A threonine partway along the C-terminal helix of the target, a diguanylate cyclase, places a hydroxyl group amid the largely nonpolar side chains of the binding site. The starting design, an 83-residue minibinder with three helices, is modelled against this helix and a neighbouring one from near the target's N terminus.

The target sequence is: MNSNLTSAELAVISEIEATSSLLRLVTRLTGLRFAAIAKVTDSSWTACAVYDEINFGLEPGHELKLEATLCNELRQHRQPIVINELATDAVYAEHPVPKLYGFQSYFSLPIVFPNGDFFGTLCGLDTLPAQLDDHDTLDTLKVFCTLIASTLYAHYQLQEIQEVTA

The starting binder sequence is: SKMVKELEKAFAKIIKKRTKRVYKHFLNSSDWDLGQKVIKQAIPLNMRYFKEMKKQIKKLKKLLKKMAGKGGSKKAKKLLKKN

Predicted complex (target, then binder):
Amino acid sequence: MNSNLTSAELAVISEIEATSSLLRLVTRLTGLRFAAIAKVTDSSWTACAVYDEINFGLEPGHELKLEATLCNELRQHRQPIVINELATDAVYAEHPVPKLYGFQSYFSLPIVFPNGDFFGTLCGLDTLPAQLDDHDTLDTLKVFCTLIASTLYAHYQLQEIQEVTA
Amino acid sequence: SKMVKELEKAFAKIIKKRTKRVYKHFLNSSDWDLGQKVIKQAIPLNMRYFKEMKKQIKKLKKLLKKMAGKGGSKKAKKLLKKN
């Protein structure tokens, strides 16, 4: 499987038994049928975990060009992107990226480590419209982002401690 | 509620498993003093993580209960049901 994930990062994500449970919870909370956790760098978007009920076709380890994702913008401004219905969205209706994937509803939220470093995104999408901009829904998704970030960060810190003796 | 408990357990399990590997690695180390230093570094890190995790799980429970109590989200009500 081709990936920009380091072997340690892939191992951490695959060991997070919670990621499938968390992504399923995201889809039930939002009504969306696709959700993913992705590592995002200045050149790439790499799927870490995927929950897919619409045969979108993305699997862990798959890579997208950063420019072919809305996460290109999000890495810079670190603000949520929320699209309830693409066809009527004031900002994204004519944006080229959503046309590549054919979704009508979409969100992405930044996953930022406790030290401020950017890791990637929690995202979800569907071919049907949704109501995603509810304040409590977004706050709940942000809690999921914090749980993911804190767990990854703690894992890296424990790994760093272990490697000191190598 | 059941799904939230499963999520909390799964996240806690990840860090407990990694910490156990770190402890076993250094308890089997030929450098006893370094092994003890590393174990002492891991304890406060784990405590900070579990404190943060419990804070976030509490916030999650409060948010899901709020959304179900509003009667405004069928999705939140389904998440709070056992099935």

All structures and outcomes described here are computed predictions, untested by experiment. In the starting model, the threonine, Thr151, forms a hydrogen bond with Tyr49 of the binder. The binder's first two helices run along the site, and its third lies over target residues Leu25, Arg28 and Leu29. Each mutant is built on the best design so far, termed the incumbent, and compared with it.

The first mutant carries K75N in helix 3, where the binder's Lys75 touches the target's Leu29, Thr30 and Gly31 and hydrogen-bonds to the Thr30 backbone. The prediction for this mutant is that it binds the target better, and it becomes the incumbent. Asn75 rests against Leu29 and bonds to the backbone of that residue instead. A short amide may suit this helix end because it reaches the main chain with less loss of flexibility than lysine.

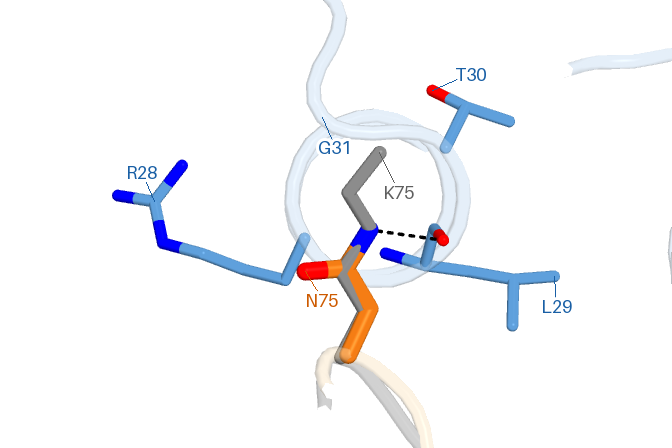
K75N beside target residues Arg28, Leu29, Thr30 and Gly31, with the old side chain in gray, the new one in orange and the target's residues in blue. Only one of the repeated predictions is pictured each time, with dashes for its possible hydrogen bonds; some don't hold up in repeat predictions, and the text doesn't count them.

R21A/N75L alters Arg21 of helix 1, which in the incumbent touches the target's Gln162, together with the asparagine bonded to Leu29. Should the binder carry both changes, its predicted affinity falls, so neither is kept. Ala21 has no stable partner, and Leu75 lies against the target's Arg28. The inability of a leucine side chain to bond to the backbone is a plausible cause, although removing the arginine may also contribute.

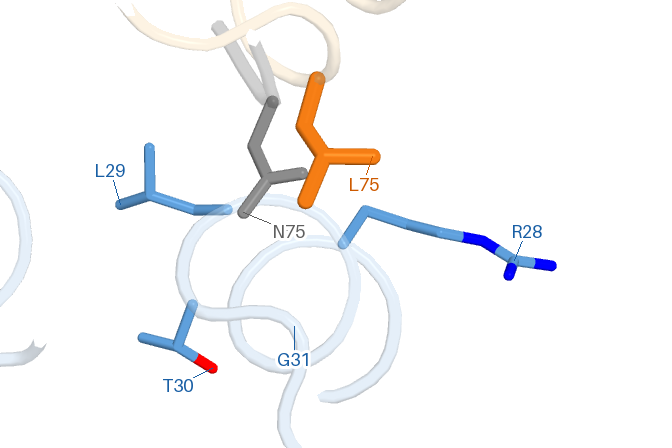
N75L with target residues Arg28, Leu29, Thr30 and Gly31.

K17V/L79I replaces Lys17 of helix 1, which makes no lasting contact, and Leu79 of helix 3, which covers the target's Leu25, Arg28 and Leu29. What the pair produces in the model is tighter binding, and both changes are carried forward. Val17 remains off the interface, Ile79 keeps the same neighbours, and the binder's Val38 picks up the target's Ile161. Isoleucine may fit its patch more snugly, but the contacts reveal little, and neither change can be credited alone.

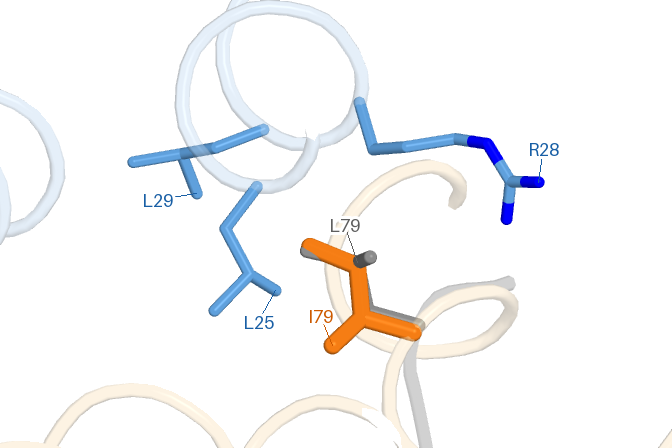
L79I with target residues Leu25, Arg28 and Leu29.

T19E/Y49W involves Thr19 of helix 1, which only grazes the target's Leu158, and Tyr49 of helix 2, which sits against Ser150, Thr151 and Ala154 and bonds to the threonine. Provided these changes are present, the binder's hold is expected to loosen greatly, and the incumbent stands. Glu19 finds no regular partner, while Trp49 retains the tyrosine's contacts, hydrogen bond included. The binder shifts, however, gaining a salt bridge from Arg21 to the target's Glu15 while its Met3 leaves Arg24 and its Leu7 leaves Ser21 and Leu22. The larger ring may displace the helices, though the new charge cannot be excluded as a cause.

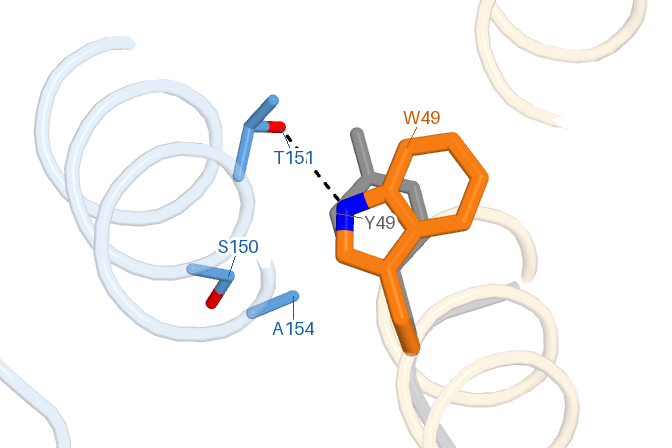
Y49W with target residues Ser150, Thr151 and Ala154.

R18W is a single change in helix 1, where Arg18 extends along the target's His155, Leu158 and Gln159 and hydrogen-bonds to Gln162. If it is engineered into the binder, the target is predicted to find a far looser partner, and the change is discarded. Trp18 touches Ala154, His155 and Leu158 but neither glutamine, and the binder's Ile14 parts from Glu15. The rigid ring apparently replaces some of the packing of arginine's stem without replacing its polar tip.

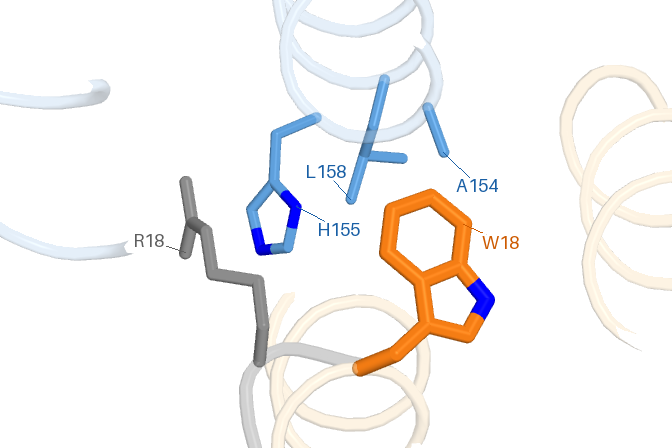
R18W with target residues Ala154, His155 and Leu158, the old binder being laid onto the new pose.

R18Y/I79A exchanges the same arginine, with its bond to Gln162, and the isoleucine that covers Leu25, Arg28 and Leu29. This mutant is computed to bind much worse and is likewise set aside. Tyr18 contacts Ala154, His155 and Leu158 and bonds to the Ala154 backbone, but it too misses the glutamines. Ala79 reaches only Arg28. The result is consistent with a need for arginine's reach, although the thinner packing at position 79 may share the responsibility.

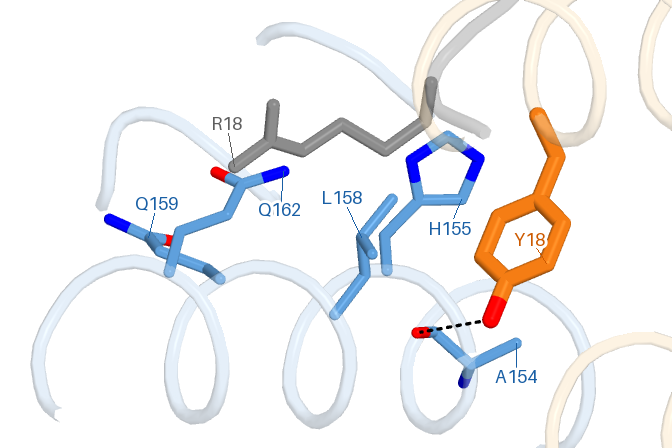
R18Y with target residues Ala154, His155, Leu158, Gln159 and Gln162.

L45V/N46S alters adjacent residues of helix 2, of which Leu45 meets the target's Ala154, Gln157 and Leu158 and Asn46 has no consistent contact. Should the binder carry this pair, its modelled affinity rises, and the mutant becomes the incumbent. Val45 keeps the leucine's partners, Ser46 brushes Leu158, and the binder's distant Lys70 regains a salt bridge to the target's Asp136 that the starting design also has. Smaller side chains may let the helices settle together more comfortably, but their separate contributions are unknown.

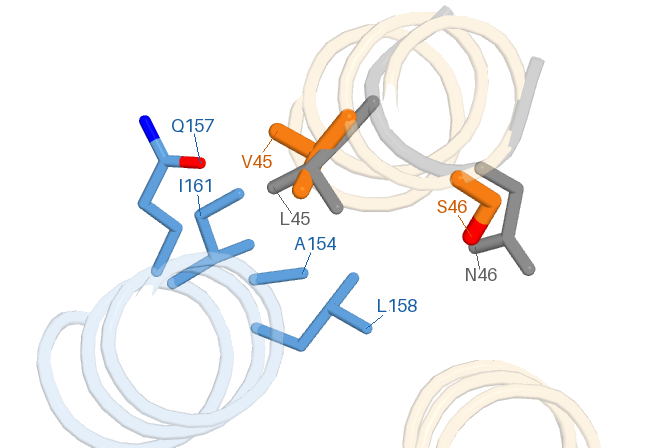
L45V/N46S with target residues Ala154, Gln157, Leu158 and Ile161.

K82E reverses the charge of a loop lysine near the binder's C terminus that has no persistent contact with the target. What it produces is essentially unaltered predicted binding, so the incumbent remains. Glu82 does form a salt bridge with the target's Arg28. Such a pair, if exposed to solvent, may gain little more than its partners give up in interactions with water.

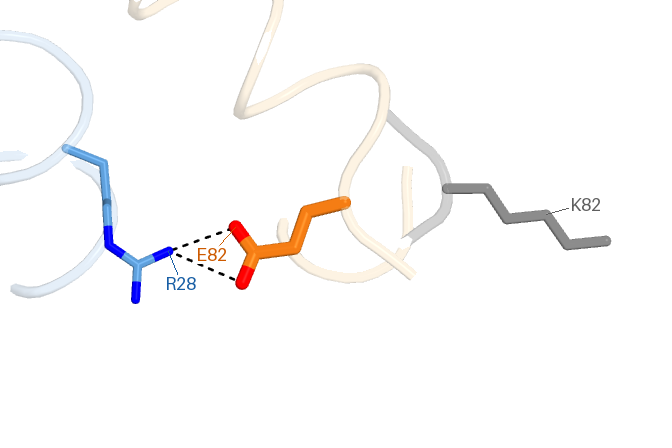
K82E with target residue Arg28.

S73N/K74E falls where a loop enters helix 3, and neither Ser73 nor Lys74 steadily engages the target. With these changes present, the binder's hold is expected to stay about the same, and they are not adopted. Asn73 skims the target's Thr137, Glu74 remains unengaged, and the bridge from Lys70 to Asp136 disappears. This edge of the interface therefore seems tolerant of small rearrangements.

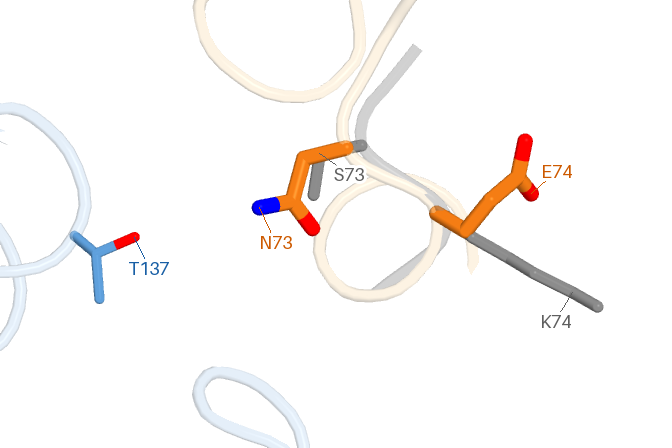
S73N/K74E with target residue Thr137.

K24Q/S73N combines the same loop change with replacement of Lys24 in helix 1, another residue without a stable target partner. If both are built into the binder, the model gives the target a practically unchanged partner, and the incumbent is retained. Neither Gln24 nor Asn73 makes a lasting contact, which probably accounts for the lack of effect.

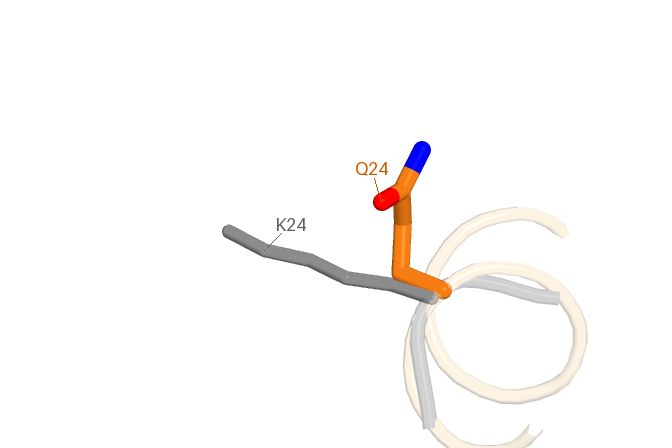
K24Q, with no target residue close enough to be drawn.

V38N/L60W changes two distant positions of helix 2, Val38 against the target's Ile161 and Thr165, and Leu60 against its Phe144. The prediction here is for worse binding, and the mutant is dropped. Asn38 keeps only Ile161. Trp60 spans Phe144 and Leu25, while the binder's Leu7 loses Leu25 and its Met3 loses Arg24 and Arg28. Tryptophan may crowd the start of helix 1, and a polar amide may be a poor match for Ile161, but the two effects cannot be separated.

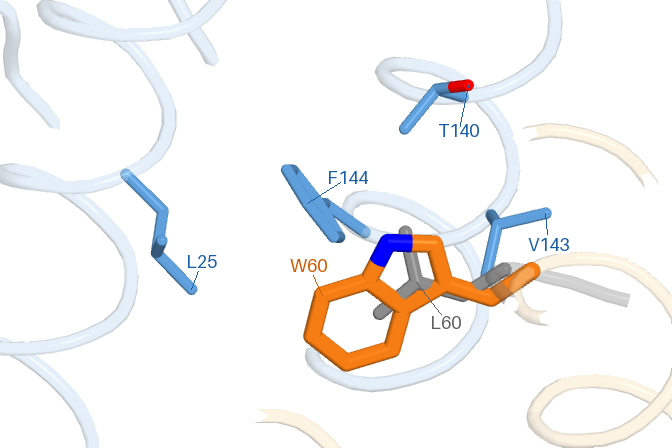
L60W with target residues Leu25, Thr140, Val143 and Phe144.

V38Y/I79V enlarges the valine beside Ile161 and Thr165 and shortens the isoleucine over Leu25, Arg28 and Leu29. Should the binder carry both, its computed affinity holds roughly steady, leaving the incumbent in place. Tyr38 adds the target's Gln162 to its contacts, whereas Val79 gives up Leu29. In helix 1, Lys13 and Arg18 gain salt bridges to the target's Glu17 and Glu15, respectively, while Leu7 and Phe11 lose some packing. The gains and losses may simply cancel.

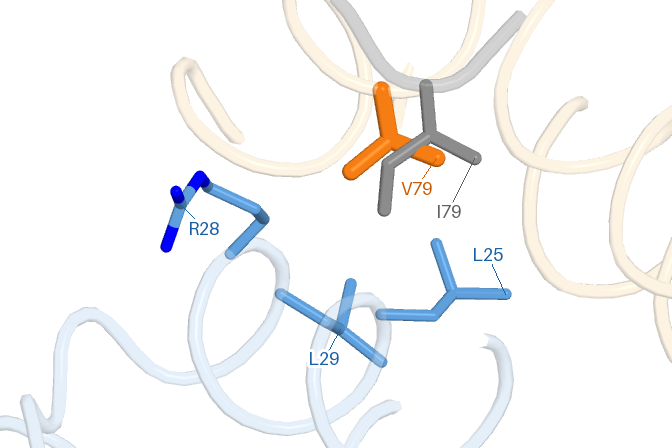
I79V with target residues Leu25, Arg28 and Leu29.

R18W is next made on the incumbent containing Val45 and Ser46, in which Arg18 still follows His155, Leu158 and Gln159 and bonds to Gln162. What it produces in this setting is far weaker predicted binding, and arginine stays. Trp18 touches only Ala154 and His155, and the binder shifts, with Met3 and Leu7 losing contacts. That the isolated change fares badly in both backgrounds strengthens the inference that this position needs a long side chain with a polar end.

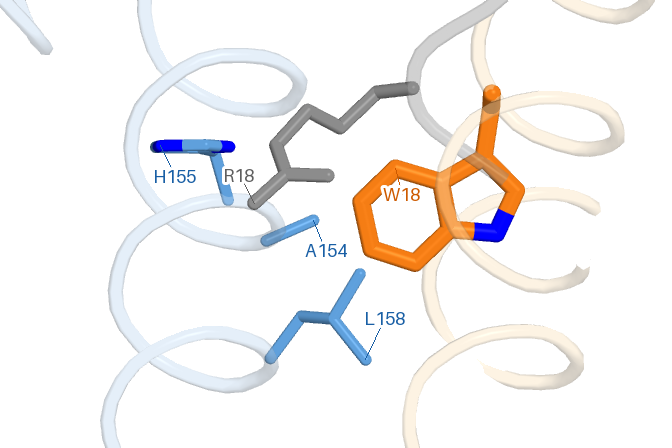
R18W with target residues Ala154 and His155, the old binder being laid onto the new pose.

V22T/Q41L replaces Val22 of helix 1, which touches the target's Leu158, and Gln41 of helix 2, which touches its Ile161. Provided both are present, the hold is predicted to loosen sharply, and the pair is rejected. The mutant cannot be placed reliably on the target, so no contacts are available to explain the result. A hydroxyl beside Leu158 could be unfavorable, as could the loss of glutamine's amide, but both suggestions are conjecture.

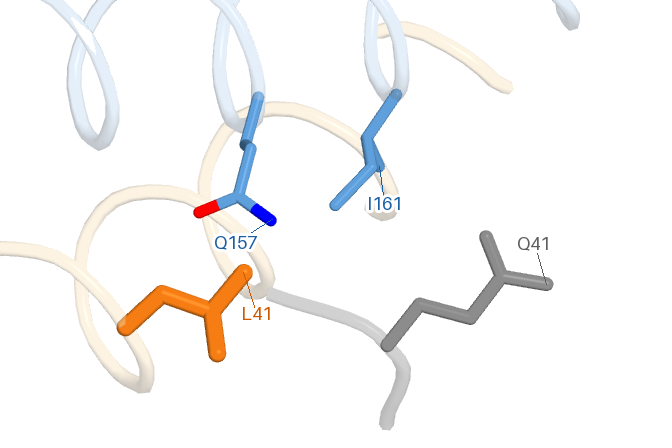
Q41L with target residues Gln157 and Ile161, the mutant being laid onto the earlier design's pose.

A10V/N75Q enlarges Ala10 of helix 1, which faces the target's Glu17 and Ala18, and Asn75, which bonds to the Leu29 backbone. If these changes are introduced, the target is expected to find the binder a looser partner, and the incumbent is kept. Val10 has the same neighbours as alanine, while Gln75 touches Arg28 and Leu29 without the hydrogen bond. The Lys70 salt bridge is also lost. Glutamine's extra methylene may misplace the amide, echoing the loss of this bond with leucine, although added bulk at position 10 could also matter.

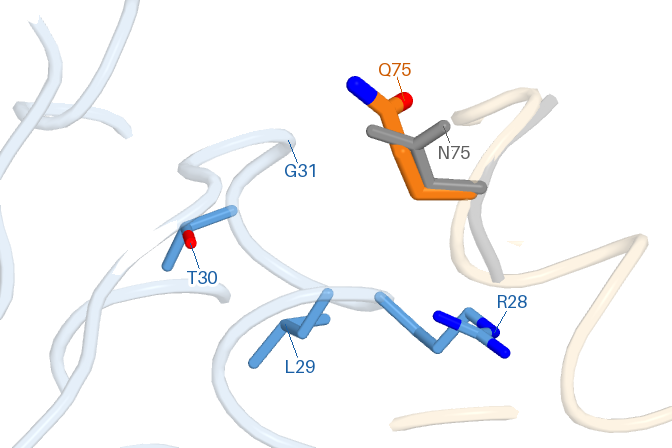
N75Q with target residues Arg28, Leu29, Thr30 and Gly31.

The best design overall is thus K17V/L45V/N46S/K75N/L79I, which has a confidently modelled interface and is predicted to bind far better than the starting design.

Its sequence is: SKMVKELEKAFAKIIKVRTKRVYKHFLNSSDWDLGQKVIKQAIPVSMRYFKEMKKQIKKLKKLLKKMAGKGGSKNAKKILKKN

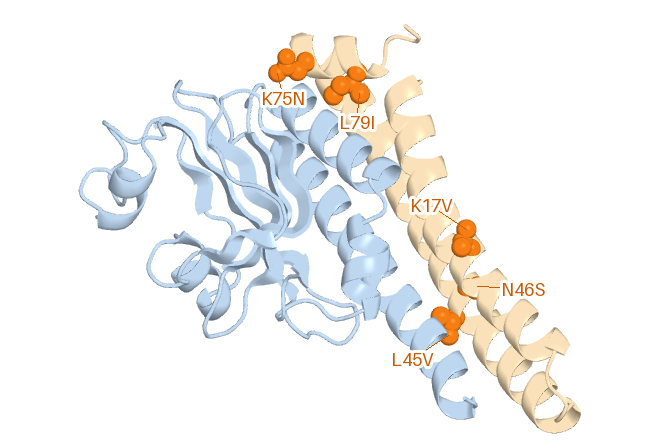
The whole final complex, with the target in pale blue, the binder in pale orange and the side chains that differ from the start as orange spheres.

Taken together, the predictions favor a binder with a long nonpolar face and a few well-placed polar groups. Binder residues Met3, Leu7, Phe11 and Leu60 cover the target surface around Leu22, Leu25, Phe144 and Leu147, while Ile14, Ile15, Val22, Val38 and Val45 continue the packing from Thr151 to Thr165. The preferred polar contacts come from arginine at position 18, reaching Gln162, tyrosine at 49, bonded to Thr151, and a short asparagine at 75, bonded to the Leu29 backbone. Compact branched side chains appear to suit positions 45 and 79, although that evidence comes from paired changes.

The predictions argue most clearly against an aromatic ring in place of Arg18. With the same caution about paired changes, they also disfavor tryptophan at 49 or 60, alanine at 79, leucine or glutamine at 75, and the V22T/Q41L combination. Changes of charge at the periphery bring little predicted gain, and the models instead favor side chains that preserve the central hydrogen bonds and fill the nonpolar patches without displacing helix 1.